The target is an N-acetyltransferase domain-containing protein from Actinomycetota, possibly just one domain of it.

Target sequence: MSEVEITVVDPEGEEARFCLSSYYAELAERFEEGFDPGESSAPDAAVFREPSGAFLVARGDGQPVGCGAIKYEADGTATIKRMWVSPRARGLGLGRRLLSELEGLARGRGIGVVRLDTNRALTEAIALYRSAGYVGIDRFNDERYAHHWFEKRL

Starting minibinder sequence: SDKVLVAKNPRAIIVLNGNGVFFWVKQDNGELEFVDFQKFDDEELTKELEAIVEALRDKDLSEEEYKKLFEKYQEVLKKNKEAQAAQ

Predicted structure:
């Protein structure tokens, strides 16, 4: 796989929709109770567009191989959502790169606190967040499928 | 237009996201393989697709009911391709 490029894209564009479909399919496969997007607090895709957020796509050999999104919250924090890395791109540190890029967007807006949540089935994501300096915190949202809540001070 | 639906069975996952439908197949090694994408431009076909995918999510479907719904799903996909080819 050639050098991976990460860029901001429209969350309703074809590349973002492909990444999101893969994300949803993976959640549906891995979650013990299944996954229904209507049961989660899934915001409109538009929230991941400036000025309320951003959506990143990673490309290898011109193909989408990962994504991540960020929402800028009214309380001055940011929330990371929709983190996905293709099996084809695993072992390349892409999850950490996507996370660093999203944190960079938050820093650029003067945001000092980044939060996220995840399901206990996603053990790779949990390990990534802990290794990236996120610490466990008490529940801060009503996400049905979440079991872990994390925070990082930038 | 921003509707997201996920229907799955032991071998396949259908993701509807807006007017696009994505088909994923579970490989023997447990990995998901992307197989097909179709964009729906016709409003009536899109509504028909949404109704079928919603019905496929019902956990109480009999094997016969599921098979009949999946055949209707395949028929709607075929209609969409034919409509696009005629343009």
């Amino acid at each position: 796989m050639s050098e991976v490029e990460i860029t901001v894209v429209d969350p309703e564009g074809e590349e973002a929709r492909f990444c999101l479909s893969s994300y949803y399919a993976e959640l549906a496969e891995r979650f013990e109770e299944g996954f229904d997007p209507g049961e989660s607090s899934a915001p409109d895709a538009a929230v991941f567009r400036e000025p309320s957020g951003a959506f990143l796509v990673a490309r290898g050999d011109g193909q989408p191989v990962g994504c991540g999104a960020i929402k800028y919250e009214a309380d001055g924090t940011a929330t990371i959502k929709r983190m996905w890395v293709s099996p084809r791109a695993r072992g390349l540190g892409l999850g950490r790169r996507l996370l660093s890029e999203l944190e960079g967007l938050a820093r650029g807006r003067g945001i000092g606190v980044v939060r996220l949540d995840t399901n206990r089935a996603l053990t790779e994501a949990i390990a990534l967040y802990r290794s990236a300096g996120y610490v466990g915190i008490d529940r801060f949202n009503d996400e049905r499928y979440a079991h872990h809540w994390f925070e990082k001070r930038l | 237009s921003d509707k997201v639906l996920v229907a799955k069975n032991p071998r396949a996952i259908i993701v509807l996201n807006g007017n696009g439908v994505f088909f994923w197949v579970k490989q023997d090694n447990g990995e998901l393989e992307f197989v097909d994408f179709q964009k729906f431009d016709d409003e009536e076909l899109t509504k028909e697709l949404e109704a079928i995918v919603e019905a496929l999510r019902d956990k109480d479907l009999s094997e016969e009911e599921y098979k009949k719904l999946f055949e209707k799903y395949q028929e709607v996909l075929k209609k969409n391709k034919e409509a696009q080819a005629a343009q």

Every structure and binding outcome here was predicted by computation, not measured.

## Ile13, Asn19 and Trp24

The first variant combined I13K, N19E and W24H, and was predicted to bind far worse than the baseline, the best design so far. On the binder's second strand, Ile13 had rested against the target's Ala25 and Glu29, while Asn19, in a loop, only grazed the target's Arg17. Trp24, on the third strand, had covered the target's Phe18, Ser21, Ser22 and Ala25. The variant could not be placed reliably on the target. Histidine offers much less surface than tryptophan, but the loss could not be assigned to any one substitution.

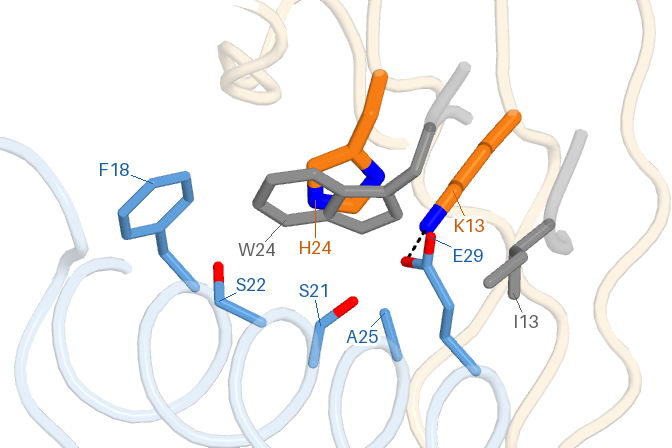
W24H and I13K near the target's Phe18, Ser21, Ser22, Ala25 and Glu29, with old side chains gray, new ones orange and target residues blue. Here and below, any dashes link polar atoms that lie close in one sampled model; the text follows the consensus of the predictions, so the two can differ.

## Phe34 on the fourth strand

Predicted affinity after F34P stood about level with the baseline. The binder's Phe34 had leaned on the target's Phe18, whereas proline made no lasting contact. Elsewhere, the binder's Asn17 gained a hydrogen bond to the target's Ser21. The aromatic pairing seemed dispensable, though the change was not kept.

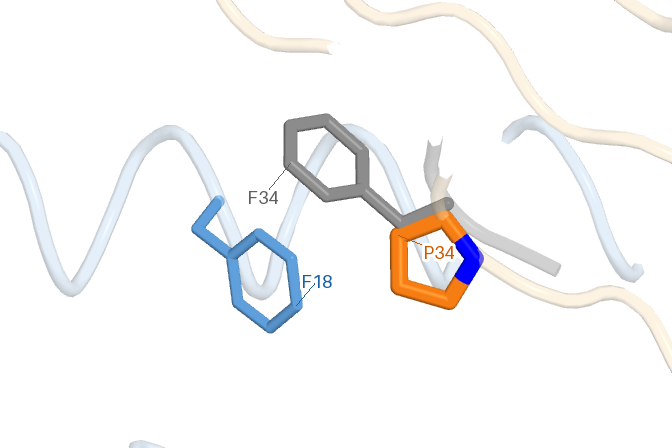
F34P beside the target's Phe18.

## Val15 on the second strand

V15A reduced predicted affinity for the target. The binder's Val15 had nestled against Ser21, Tyr24 and Ala25 on a target helix, and with alanine there was no dependable model of the complex. Removing valine's branches probably left too little side chain to fill that space.

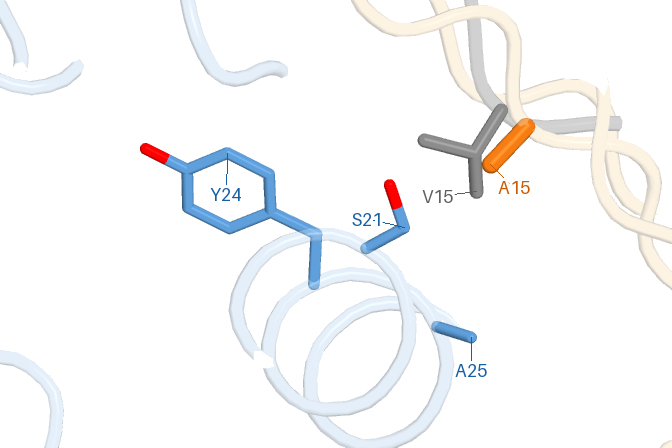
V15A with the target's Ser21, Tyr24 and Ala25.

## Val4 near the N terminus

With V4M, the prediction was for a worse binder. Val4, in a binder loop, had sat against the target's Tyr24 and Pro37, and the methionine variant found no convincing position. Both side chains are hydrophobic, so these rings may suit a compact, branched partner better than a long, flexible one.

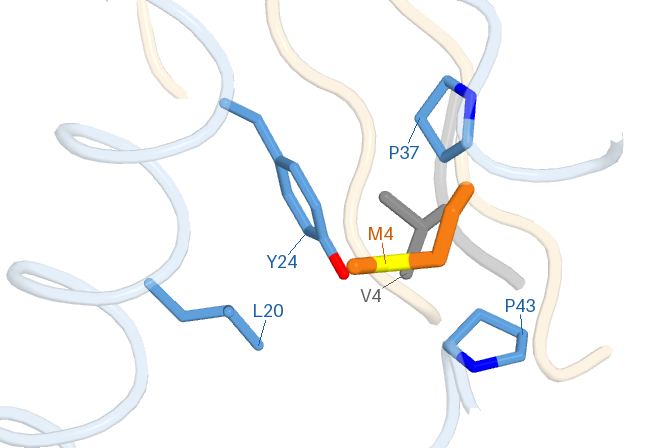
V4M among the target's Leu20, Tyr24, Pro37 and Pro43.

## Val15, Phe22 and Leu32

After V15Y, F22Y and L32N together, predicted affinity stood far below the baseline. Alongside Val15, the binder's Phe22 had touched the target's Arg17, Phe18 and Ser21, and its Leu32 had met Ala25 and Glu29. The variant's placement was uncertain. Tyrosine may have crowded valine's space, and asparagine gave up leucine's hydrophobic surface, but these effects were not separated.

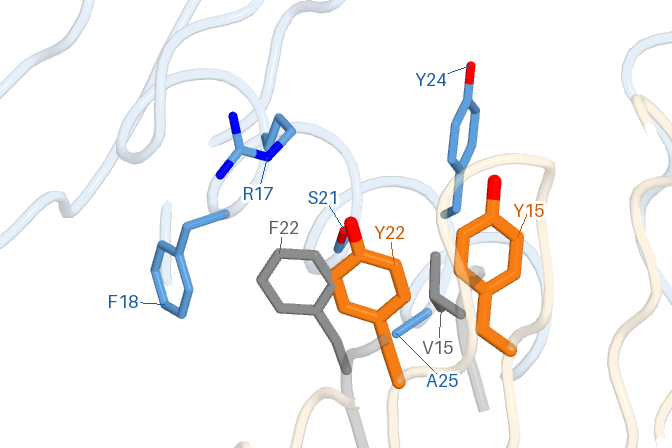
V15Y and F22Y facing the target's Arg17, Phe18, Ser21, Tyr24 and Ala25.

## Trp24 on the third strand

Predicted affinity for the target fell sharply after W24R, and no reliable binding arrangement emerged. This time the binder's Trp24 was changed alone. Arginine is also large, but its flexible, charged side chain was probably a poor replacement for a broad ring over the uncharged patch of the target's Phe18, Ser21, Ser22 and Ala25.

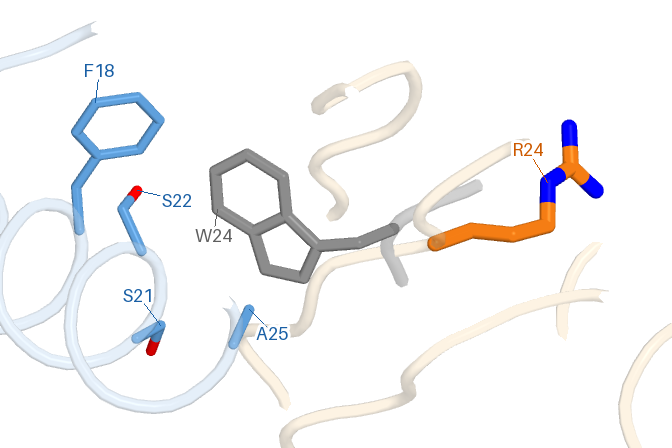
W24R over the target's Phe18, Ser21, Ser22 and Ala25.

## Arg57 on the first helix

R57H was probably a neutral change for binding, according to the prediction. The binder's Arg57 had formed a salt bridge with Asp36 in a target loop, while the shorter histidine held no consistent contact. The binder's Lys8 also stopped resting against the target's Ala28. The salt bridge appeared to be expendable, but the baseline kept arginine.

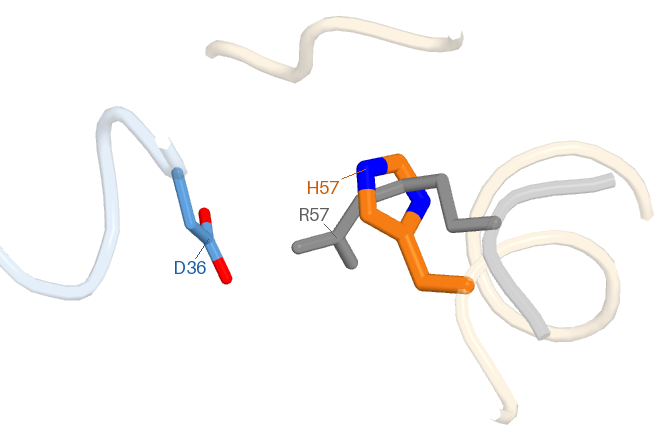
R57H near the target's Asp36.

## Phe22 on the third strand

Computed affinity after F22N was roughly level with the baseline. Where the binder's phenylalanine had reached the target's Arg17, Phe18 and Ser21, asparagine touched only Ser21, now with a hydrogen bond. The binder's Trp24 also lost contact with Phe18. The new polar interaction may have offset the lost packing, and the baseline stayed as it was.

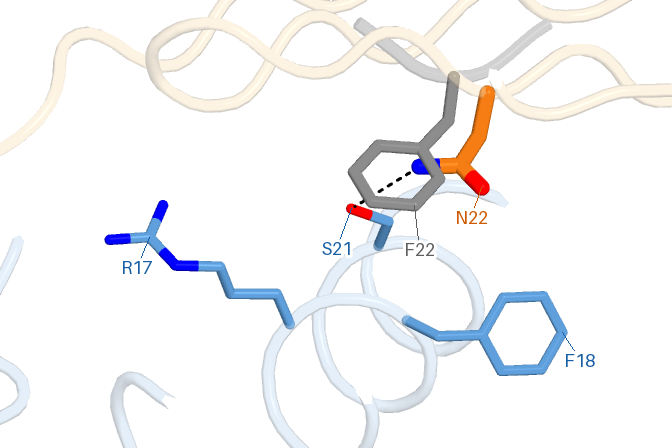
F22N beside the target's Arg17, Phe18 and Ser21.

## Asp2 and Trp24

The pair D2N and W24Q greatly reduced predicted affinity. Asp2, in the binder's opening loop, had been near the like charges of the target's Glu12 and Asp44, so neutralizing it should have eased repulsion. Glutamine, however, removed the Trp24 ring, and the complex could not be modelled with confidence. Given the W24R result, losing tryptophan was the likelier cause.

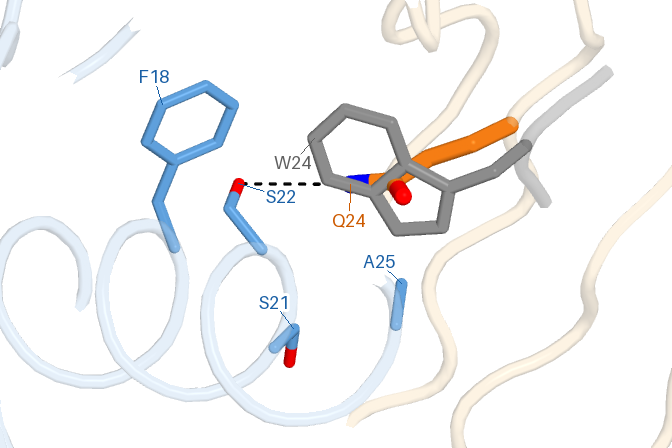
W24Q facing the target's Phe18, Ser21, Ser22 and Ala25.

## Asn17 on the second strand

N17D gave what was predicted to be a better binder. The binder's Asn17 had made a backbone hydrogen bond to the target's Arg17. Aspartate kept that bond and added a salt bridge to the same arginine. Gaining an opposite charge with almost no change of shape plausibly explained the improvement, and this variant became the baseline.

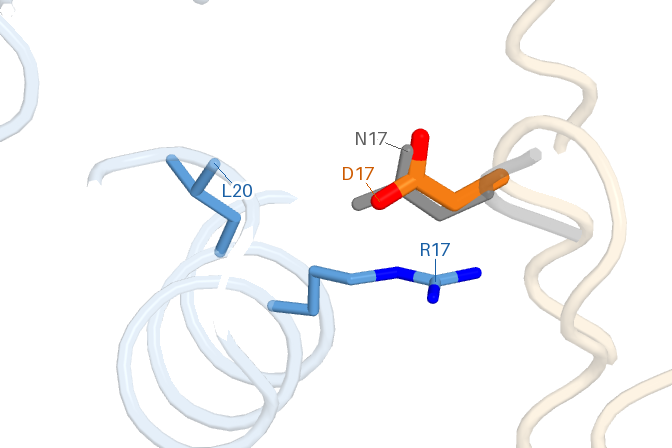
N17D with the target's Arg17 and Leu20.

## Ala83 on the second helix

Predicted affinity after A83K stood above the baseline. Neither alanine nor lysine at this binder position made lasting contact with the target. Elsewhere, the binder's Asn19 settled against the target's Arg17, while its Asp17 lost the backbone hydrogen bond to that arginine and its Ile13 drew away from the target's Glu29. These shifts did not clearly explain the gain. A83K was carried forward with N17D.

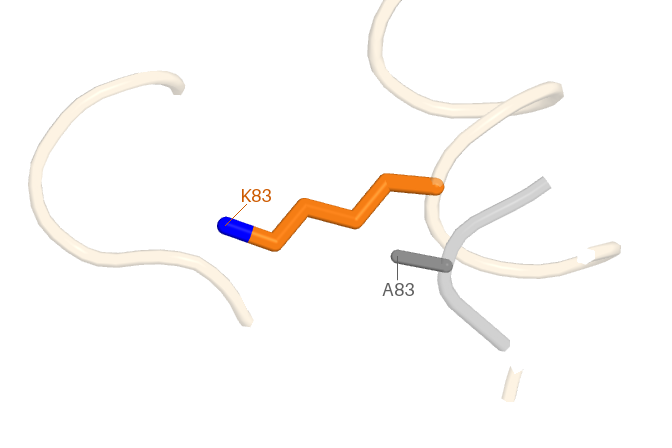
A83K, with no target residue close enough to be drawn.

## Lys8, Lys26 and Arg57

Together, K8M, K26Q and R57Y cut predicted affinity steeply. Lys8, on the binder's first strand, had lain against the target's Ala28 and hydrogen-bonded to its backbone. The binder's Lys26 and Arg57 had formed salt bridges with the target's Glu29 and Asp36, respectively. The variant had no trustworthy placement. Stripping positive charge from an interface with acidic partners could have hurt, though the individual effects were unresolved.

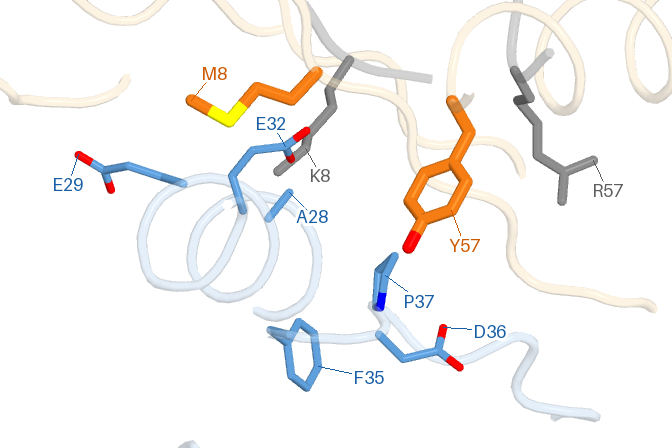
K8M and R57Y near the target's Ala28, Glu29, Glu32, Phe35, Asp36 and Pro37.

## Arg57 on its own

R57Y alone was predicted to make a far worse binder. Tyrosine exchanged the salt bridge for packing against the target's Phe35 and Asp36. The binder's Lys8 gained a salt bridge with the target's Glu29 and its Val15 gained contact with Tyr24, while its Asn19 left Arg17.

Since histidine had given up the Asp36 salt bridge at little predicted cost, that loss alone seemed an insufficient explanation. The bulky ring may have fitted poorly, but the contacts did not show why. The result also meant that the previous variant could not establish whether the lysines mattered.

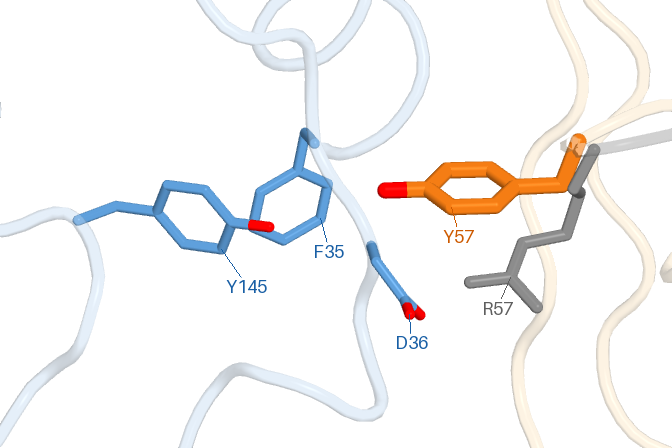
R57Y with the target's Phe35, Asp36 and Tyr145.

## Asp2, Pro10 and Tyr66

Predicted affinity after D2N, P10G and Y66K stood above the baseline. Asparagine at binder position 2 removed the like-charge pairing with the target's Glu12 and Asp44, without forming a stable contact of its own. Binder positions 10, in a loop, and 66, on the second helix, had no persistent target contact before or after.

The binder's Lys8 gained a salt bridge with the target's Glu29, its Ile13 returned to that glutamate, and its Leu32 reached Glu26, while its Lys26 stopped packing against Glu29. Reduced repulsion was a plausible reason for the gain, but no substitution was isolated. All three were kept.

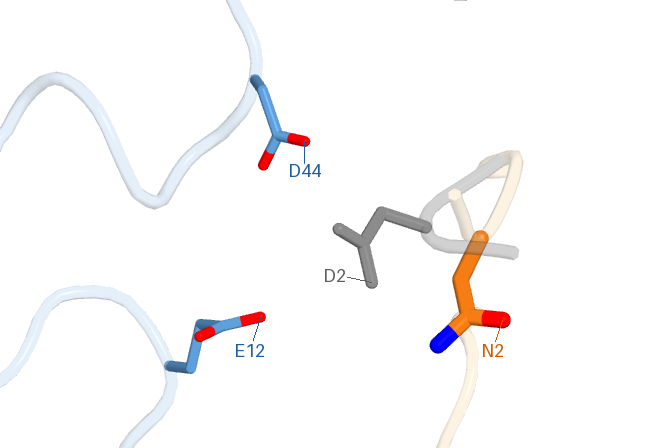
D2N near the target's Glu12 and Asp44.

## Asn9 and Ile13

N9F and I13N improved predicted affinity for the target. Position 9, on the binder's first strand, had no regular target contact with either side chain. Asn13 kept isoleucine's contacts with the target's Ala25 and Glu29 and added a hydrogen bond to Glu29, while the binder's Trp24 lost touch with Ala25. An amide suits a neighboring carboxylate, which may explain the gain, although N9F could also have contributed. Both were retained.

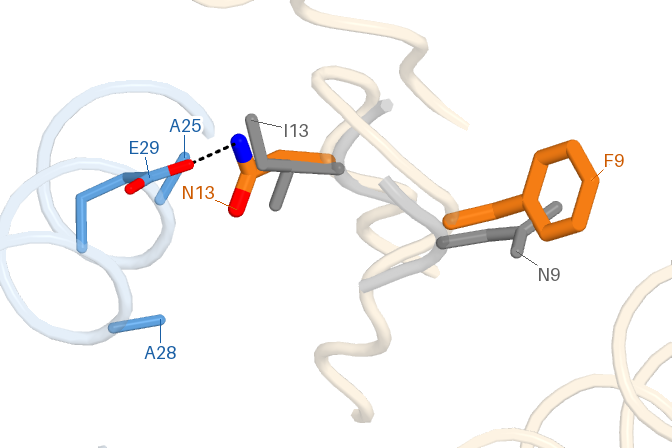
I13N and N9F with the target's Ala25, Ala28 and Glu29.

## The resulting design

The best design carried D2N, N9F, P10G, I13N, N17D, Y66K and A83K. It was predicted to bind far better than the starting design, with a confidently modelled interface.

Final sequence: SNKVLVAKFGRANIVLDGNGVFFWVKQDNGELEFVDFQKFDDEELTKELEAIVEALRDKDLSEEEKKKLFEKYQEVLKKNKEKQAAQ

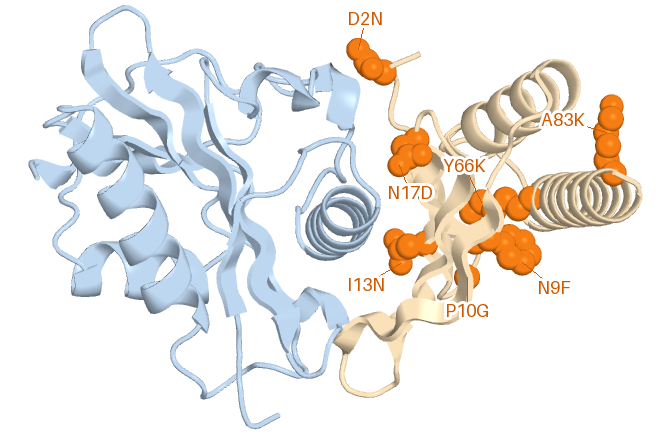
The final complex, with the target pale blue, the binder pale orange and side chains that differ from the start as orange spheres.

## What this target wants

The predictions favored a binder sheet laid along the target helix from Arg17 to Glu29. The clearest preferences were for tryptophan at binder position 24, over the target's Phe18, Ser21 and Ser22, and compact valines at 15 and 4, against its Ser21 and its Tyr24 and Pro37, respectively. The binder's Phe22 and Phe34 were each more forgiving.

Around that core, the predictions favored complementary polar groups, most clearly aspartate at binder position 17 opposite the target's Arg17. The best design also met the target's Glu29 with Lys8, Lys26 and Asn13, and placed uncharged Asn2 near the target's Glu12 and Asp44, though none of these was tested alone. The binder's Glu31, which touched the target's Pro87 and formed a salt bridge with Arg90, was never varied.

On these predictions, the changes to avoid are replacing the binder's Trp24 with a charged or polar residue, shrinking Val15, lengthening Val4 to methionine, and putting tyrosine at position 57, where arginine or histidine served about equally well.